The target is a UrcA family protein from Rhizobiales bacterium UBA3134.

Target sequence, possibly a single domain: MLVMCLPSVALADREKADMCAVSLQADAKRIYEEVVPSVAASTNIKRIARRQAKLLARAGKIDSANAVASTLQARTCLRLARPGR

Starting nanobody, numbered sequentially along the chain: QVQLVESGGGLVQAGDSLRLSCAASGRTSDISAMGWFRQAPGKERERVASINVETGITDYADSVKGRFTISRDNAKRTLYLQMNTLKPEDTAVYYCAALDFGGGMYWGQGTQVTVSS

Co-folded model of the target and the binder:
Amino acid sequence: MLVMCLPSVALADREKADMCAVSLQADAKRIYEEVVPSVAASTNIKRIARRQAKLLARAGKIDSANAVASTLQARTCLRLARPGR
Amino acid sequence: QVQLVESGGGLVQAGDSLRLSCAASGRTSDISAMGWFRQAPGKERERVASINVETGITDYADSVKGRFTISRDNAKRTLYLQMNTLKPEDTAVYYCAALDFGGGMYWGQGTQVTVSS
Repeated sequence: MLVMCLPSVALADREKADMCAVSLQADAKRIYEEVVPSVAASTNIKRIARRQAKLLARAGKIDSANAVASTLQARTCLRLARPGR
Repeated sequence: QVQLVESGGGLVQAGDSLRLSCAASGRTSDISAMGWFRQAPGKERERVASINVETGITDYADSVKGRFTISRDNAKRTLYLQMNTLKPEDTAVYYCAALDFGGGMYWGQGTQVTVSS
């Protein structure tokens, strides 16, 4: 039963990240929401955030003119979801 | 370096209202966001509401939307949670939390809210 091994540390890190994300502007918050489920398993948050921002911009869900700035804003909160960094 | 003290918990009946307060002291100028969390017996702690202290933007858990309102008095360094139309499911220890710009998070000791049917 693999589900029973999820550590409470991962929940606490997500709590911090979600509280940080309350202040993100709409585009940055969309990037955050797409990326945050993958942060615990990822070695490169920067790459994932850039990729998701490109996909969102192509889909018209974020403004491509602000995508770089929105990605940087989302990353400030995303790294709080990752313990030990 | 930040101390948080909750107050205002108690025993109420379903349908009642209750207002929680959280007094913040210490190095409060570095706080970027504040929020309320709750933990019912045997359950994981969950976020209830949060507010960005610079912009005033708020966010709520779905289970409390339309019933709870988070607010902050900057002059008094006090965070509030107005809880209306309380349900037995809202029974929990309520914790005030603060996030600083450096990524540090501070917690109060909690205040008990009990809603009887």

Nothing here rests on a binding measurement; every structure and outcome is a computed prediction.

What does D59N+A98F, in the binder's CDR2 and CDR3, do to the starting design?

Result: The mutant is predicted to bind more weakly, so the starting design remains the incumbent, the best so far. Binder D59 forms a salt bridge with target K29, and A98 only grazes target M19. Asparagine removes the charge and phenylalanine adds a large ring. Either could explain why the mutant cannot be placed reliably on the target.

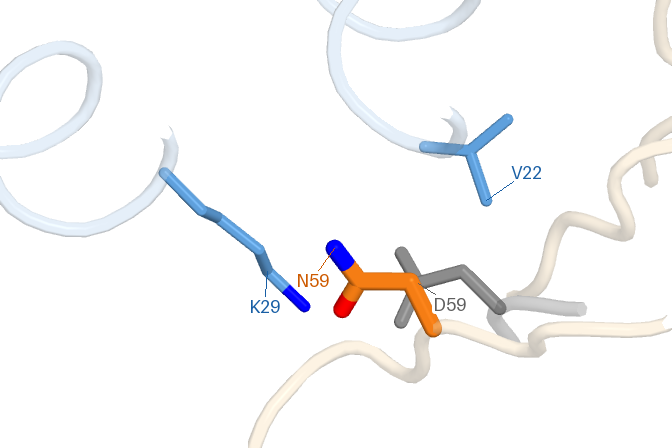
D59N near target V22 and K29, with the old side chain gray, the new one orange and target residues blue. Throughout, dashed lines are the polar contacts of just the one model drawn; a bond that most other predictions lack is treated as absent in the text.

How does N52D, in CDR2, compare with the starting design?

Result: It is expected to enhance affinity and becomes the incumbent. Binder residue 52 hydrogen-bonds to target S23 both before and after. Aspartate is about the size of asparagine, and its charged carboxylate may accept a stronger hydrogen bond from serine.

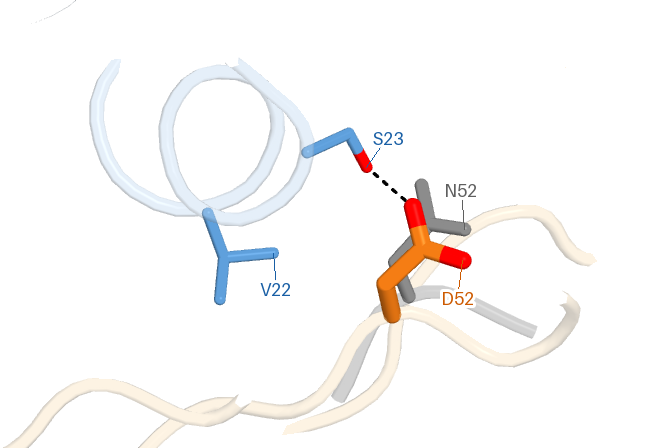
N52D beside target V22 and S23.

What happens with D52R at the same position?

Result: This mutant is predicted to bind much more weakly, and D52 stays. No dependable model of the complex emerges. Arginine replaces the short hydrogen-bond acceptor facing target S23 with a long, positive donor, which probably suits neither the spacing nor the chemistry.

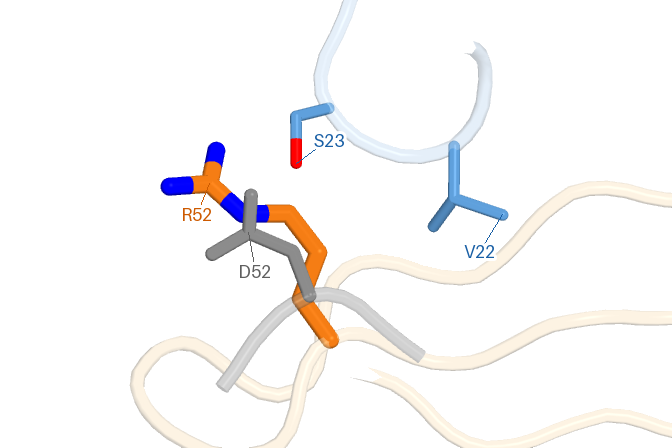
D52R beside target V22 and S23.

What is the effect of A33V+G103S, in CDR1 and CDR3?

Result: The pair is predicted to be helpful, and both substitutions join N52D in the incumbent. Binder A33 lay against target M19, whereas the larger V33 also reaches target V22, extending the nonpolar contact. Binder S103 keeps glycine's backbone hydrogen bond to target K16 and adds contact with target L80. Either substitution, or both, could supply the gain.

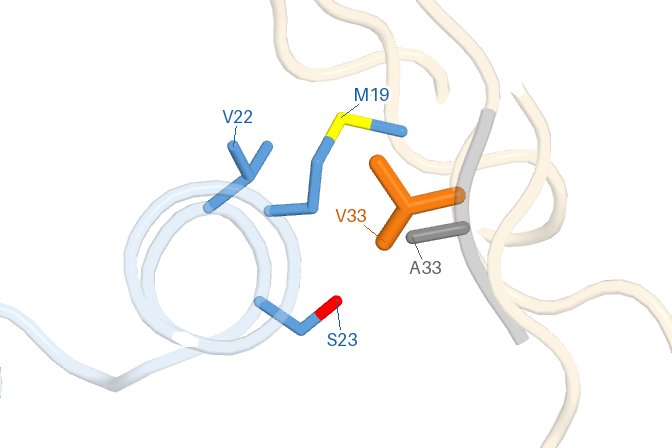
A33V with target M19, V22 and S23.

How does M34S+G35L, in CDR1, fare?

Result: It is expected to reduce affinity sharply and is discarded. Binder M34 and G35 make only glancing contact with target M19, and the mutant's placement is uncertain. Residue 34 normally points into a nanobody's core, so serine may leave a cavity, while leucine may need more room than G35 provides.

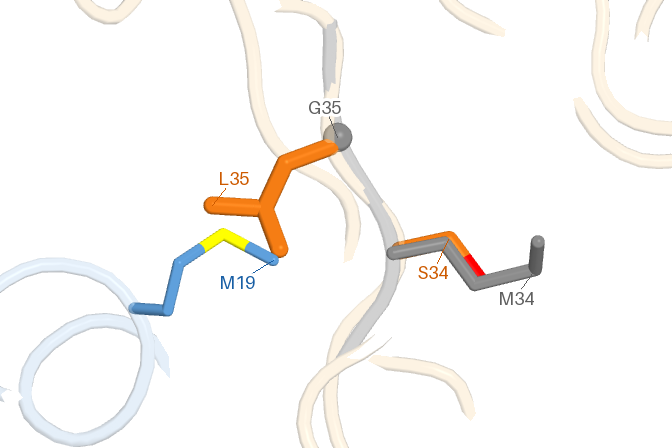
M34S+G35L laid onto the earlier design's pose, with target M19.

What follows from L99K+M105F in CDR3?

Result: The mutant is predicted to bind far more weakly than the incumbent, which stands. Binder L99 rests against target K16, M19 and C20, and binder M105 against K16 and M19. The mutant yields no trustworthy binding arrangement. Lysine may bring unwelcome positive charge near target K16, and a rigid ring may fit less readily than flexible methionine.

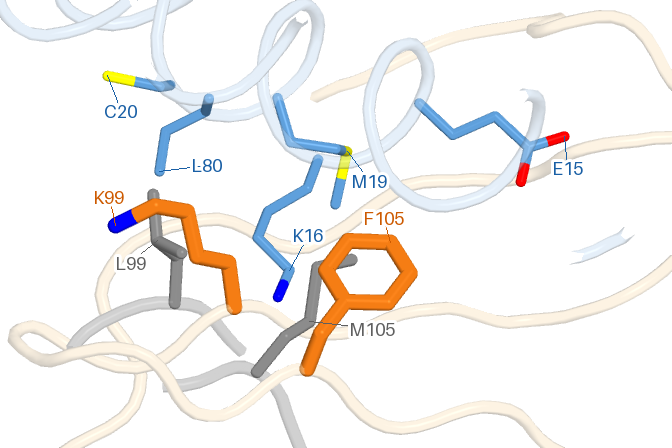
L99K+M105F with target E15, K16, M19, C20 and L80.

What does S50Y+A97L, in CDR2 and CDR3, change?

Result: It is predicted to be very harmful and is dropped. Binder S50 sits against target V22, and A97 just brushes target M19. Both replacements are considerably larger, so crowding is plausible, although no reliable complex is available to show which might be responsible.

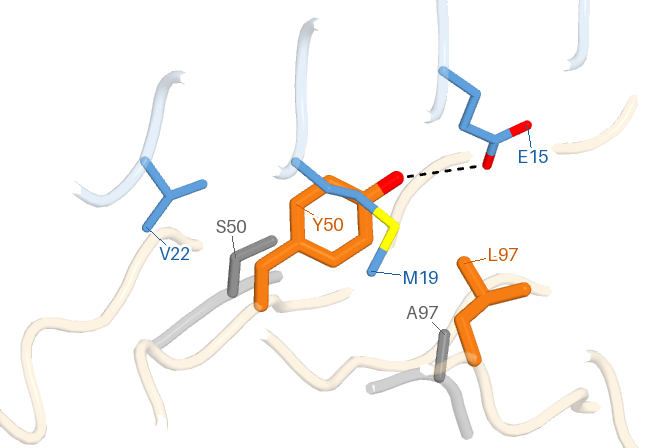
S50Y+A97L with target E15, M19 and V22.

How does G35D+D59S, in CDR1 and CDR2, compare with the incumbent?

Result: This mutant is expected to reduce affinity greatly, and the incumbent is unchanged. Binder G35 lies at the edge of target M19, and D59 only skims target K29 in the incumbent's model. The mutant finds no convincing position. As with leucine, a side chain at 35 may be hard to accommodate, but losing the charge at 59 could also contribute.

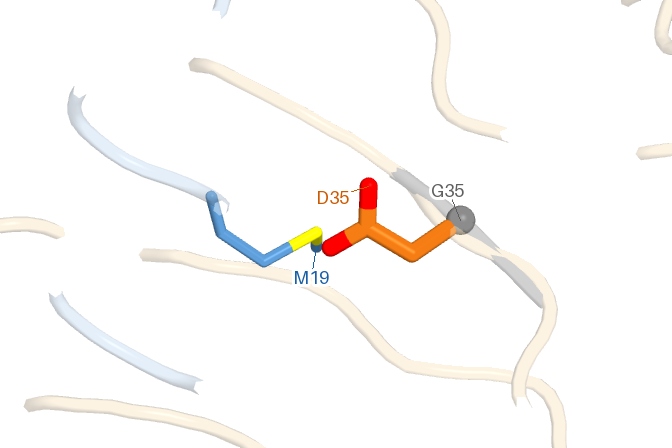
G35D laid onto the earlier design's pose, with target M19.

What does G102D do in CDR3?

Result: It is predicted to be severely harmful, so glycine stays. Binder G102 has no consistent contact with the target, and the mutant cannot be placed with confidence. Contacts therefore do not explain the loss. Glycine may permit a loop shape that aspartate disfavors.

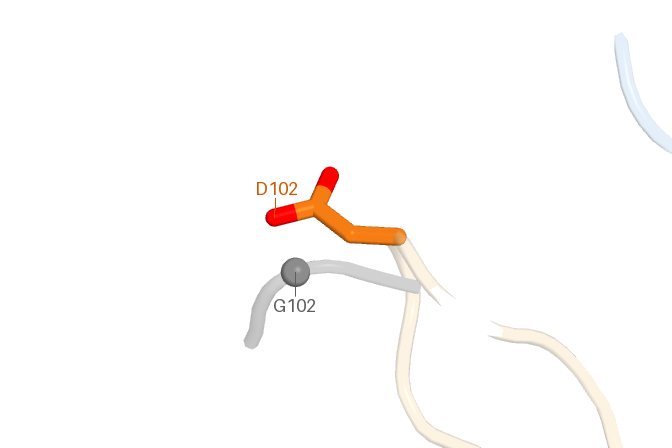
G102D, with no target residue close enough to be drawn.

What is the outcome of I51L+D52N in CDR2?

Result: The mutant is predicted to bind more weakly and is set aside. Binder residue 51 still just grazes target V22, and N52 keeps the hydrogen bond to target S23, but binder S103 loses contact with target L80. The decline agrees with the earlier preference for aspartate at 52, though I51L may share in it.

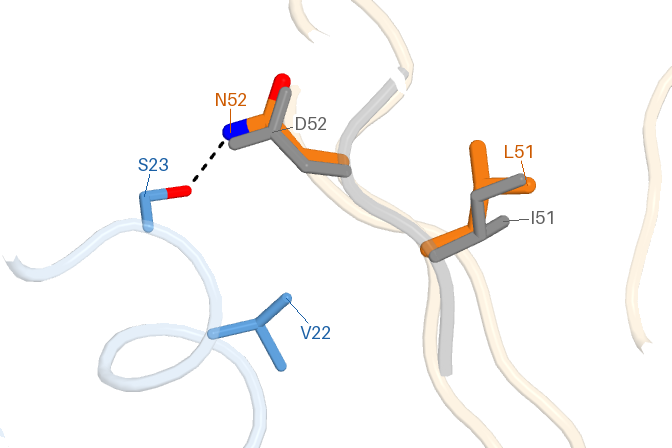
I51L+D52N with target V22 and S23.

How does L99R, in CDR3, fare on its own?

Result: It is expected to reduce affinity steeply, and L99 is retained. Leucine covers target K16, M19 and C20, while arginine gives no credible complex. Together with the lysine mutant, this suggests that positive charge is poorly suited to a largely nonpolar patch bordered by target K16.

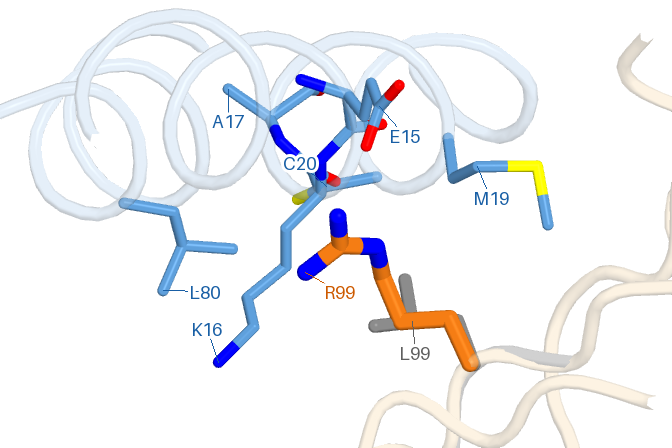
L99R laid onto the earlier design's pose, with target E15, K16, A17, M19, C20 and L80.

What comes of I51V+I57N in CDR2?

Result: The pair is predicted to be harmful and is not kept. Both binder positions make only slight contact with target V22, before and after. Farther away, binder S103 loses contact with target L80. The local contacts offer no clear explanation.

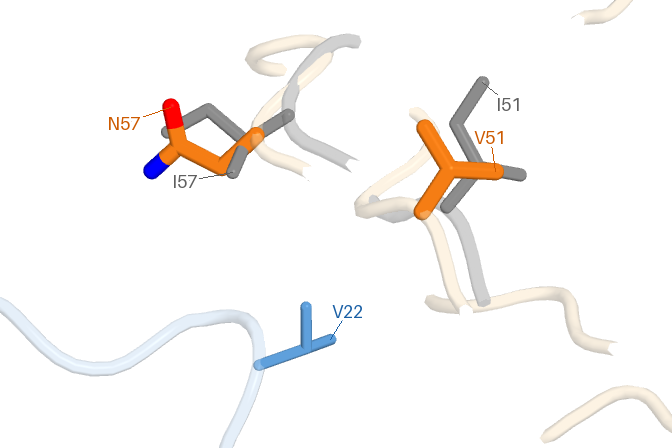
I51V+I57N with target V22.

How does V33L+I51A, in CDR1 and CDR2, perform?

Result: It is predicted to bind far more weakly, leaving the incumbent in place. Binder V33 fits against target M19 and V22, while I51 scarcely meets V22. The mutant has no reliable placement. Leucine may be too long for the space at 33, or alanine at 51 may deprive CDR2 of internal support.

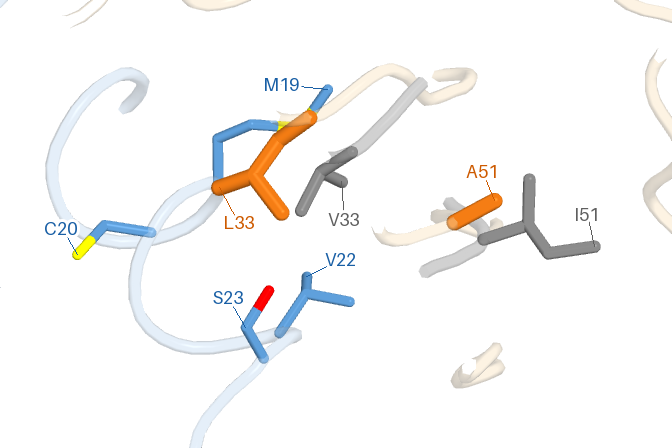
V33L+I51A with target M19, C20, V22 and S23.

What is the effect of I51V+L99Y, in CDR2 and CDR3?

Result: The pair is predicted to be harmless but brings no clear gain, so the incumbent stays. Binder Y99 covers target K16, M19 and C20 as leucine did, and V51 remains marginal to target V22. Binder S103 loses both its hydrogen bond to target K16 and its contact with target L80. Position 99 seems able to accept a large side chain if it is uncharged and offers a nonpolar face.

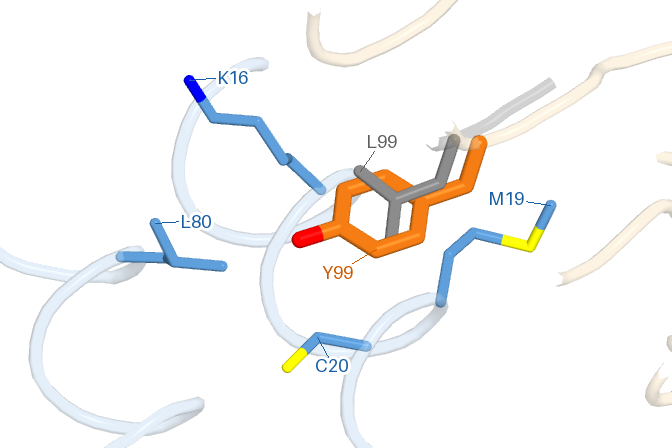
L99Y with target K16, M19, C20 and L80.

What does V33I do in CDR1?

Result: It is expected to reduce affinity markedly, and V33 stays. Binder I33 keeps contact with target M19 but trades target V22 for C20. Binder F101 also gains contact with C20, while S103 loses its hydrogen bond to target K16 and its contact with target L80. A single extra carbon appears to shift how the binder sits, suggesting a tight size limit at 33.

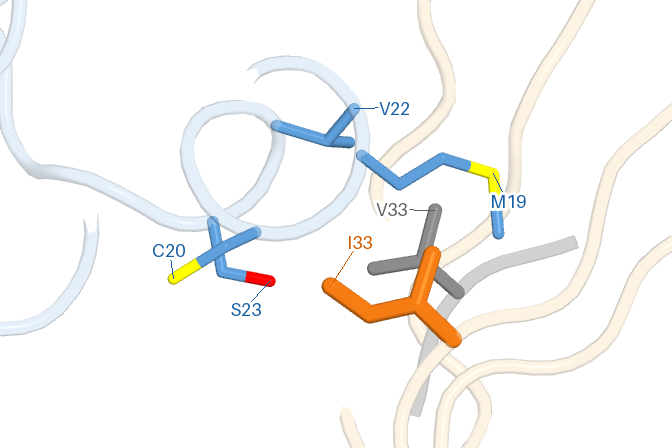
V33I with target M19, C20, V22 and S23.

How does V33S+D52E, in CDR1 and CDR2, compare?

Result: The mutant is predicted to bind much more weakly and is discarded. Binder S33 still touches target M19 and gains a hydrogen bond to its backbone, but no longer reaches target V22. Binder E52 leans against target S23 without aspartate's hydrogen bond. Binder S50 also loses target V22, and S103 loses target L80. The new bond apparently cannot offset these losses, though the cost of each substitution is unknown.

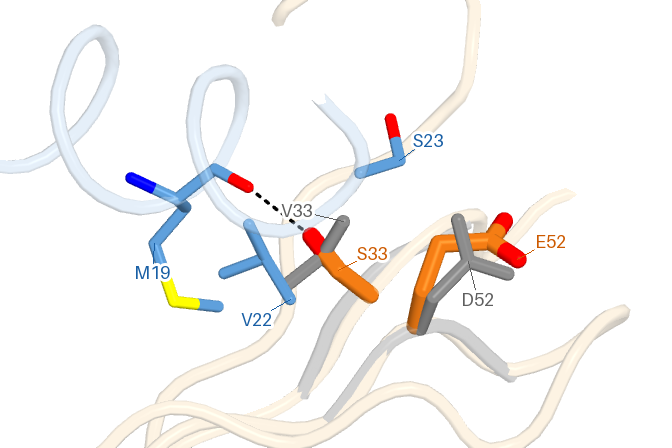
V33S+D52E with target M19, V22 and S23, the old binder laid onto the new pose.

What happens with E54K+I57R in CDR2?

Result: This mutant is predicted to bind more tightly and becomes the incumbent. Binder I57 only brushed target V22, whereas R57 hydrogen-bonds to the backbone of target S23, as suits a long donor side chain. Binder residue 54 has no persistent target contact in either form. The new bond is a plausible source of the gain, but the charge reversal at 54 may also matter.

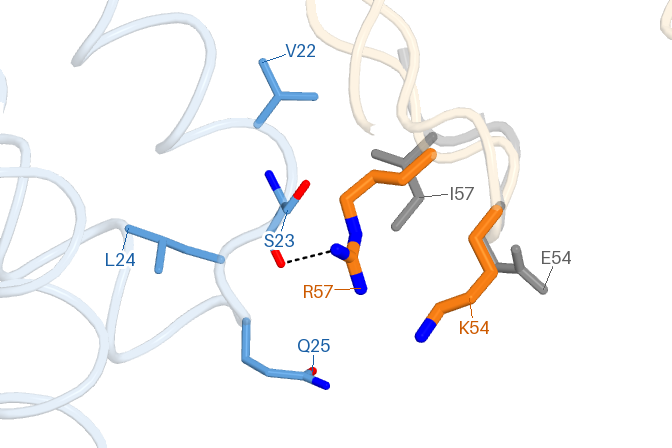
E54K+I57R with target V22, S23, L24 and Q25.

What does A97F do at the base of CDR3?

Result: It is predicted to be very harmful, so A97 remains. Alanine makes only slight contact with target M19, and the phenylalanine mutant gives no dependable complex. As with the earlier mutant containing A97L, there is probably too little room for a bulky side chain.

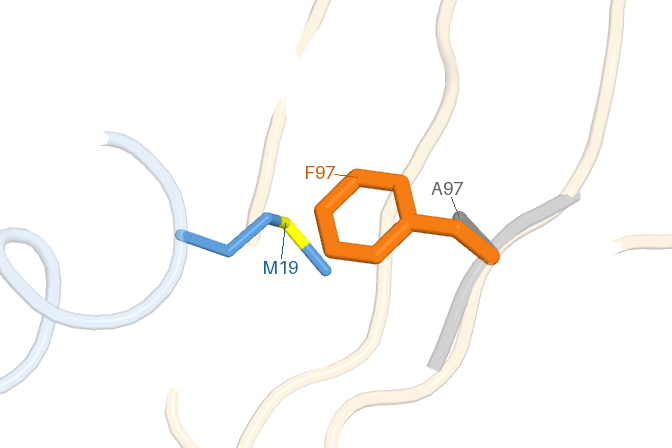
A97F laid onto the earlier design's pose, with target M19.

The best design overall carries A33V+N52D+E54K+I57R+G103S. It is predicted to bind much more tightly than the starting design, with moderate confidence in the modelled interface.

Final sequence: QVQLVESGGGLVQAGDSLRLSCAASGRTSDISVMGWFRQAPGKERERVASIDVKTGRTDYADSVKGRFTISRDNAKRTLYLQMNTLKPEDTAVYYCAALDFGSGMYWGQGTQVTVSS

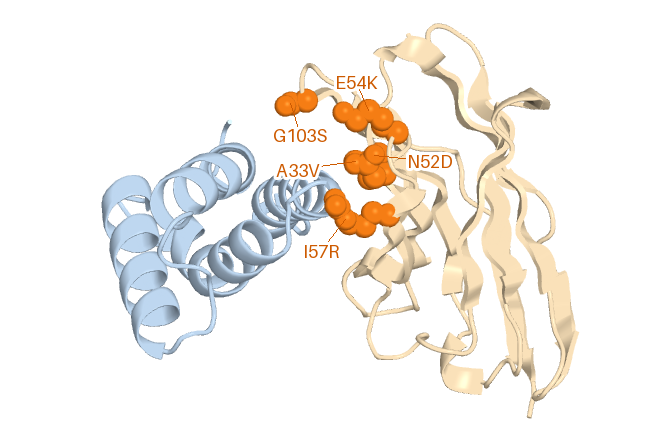
The whole final complex, with the target pale blue, the binder pale orange and side chains that differ from the start as orange spheres.

The predictions favor a close nonpolar fit around helical target residues M19 and V22. Binder V33 touches both, S50 meets V22, and F37, L99 and M105 surround M19, with L99 also covering target K16 and C20. Valine is the best side chain tried at 33, while 99 suits leucine and tolerates tyrosine alongside I51V.

Around this patch, the models favor well-matched polar partners. Target S23 takes hydrogen bonds from a short acceptor, binder D52, and through its backbone from binder R57. Target E15 forms a salt bridge with binder R45 and rests against framework F37 and W107, while target K29 pairs with binder D59. The backbone of binder S103 bonds to target K16, but its earlier contact with target L80 is not evident in the final model.

The predictions argue against positive charge at binder position 99, arginine at 52, anything larger than valine at 33, bulk at 97 and aspartate in place of G102. They also favor keeping G35 and D59, although those positions were changed only in paired substitutions.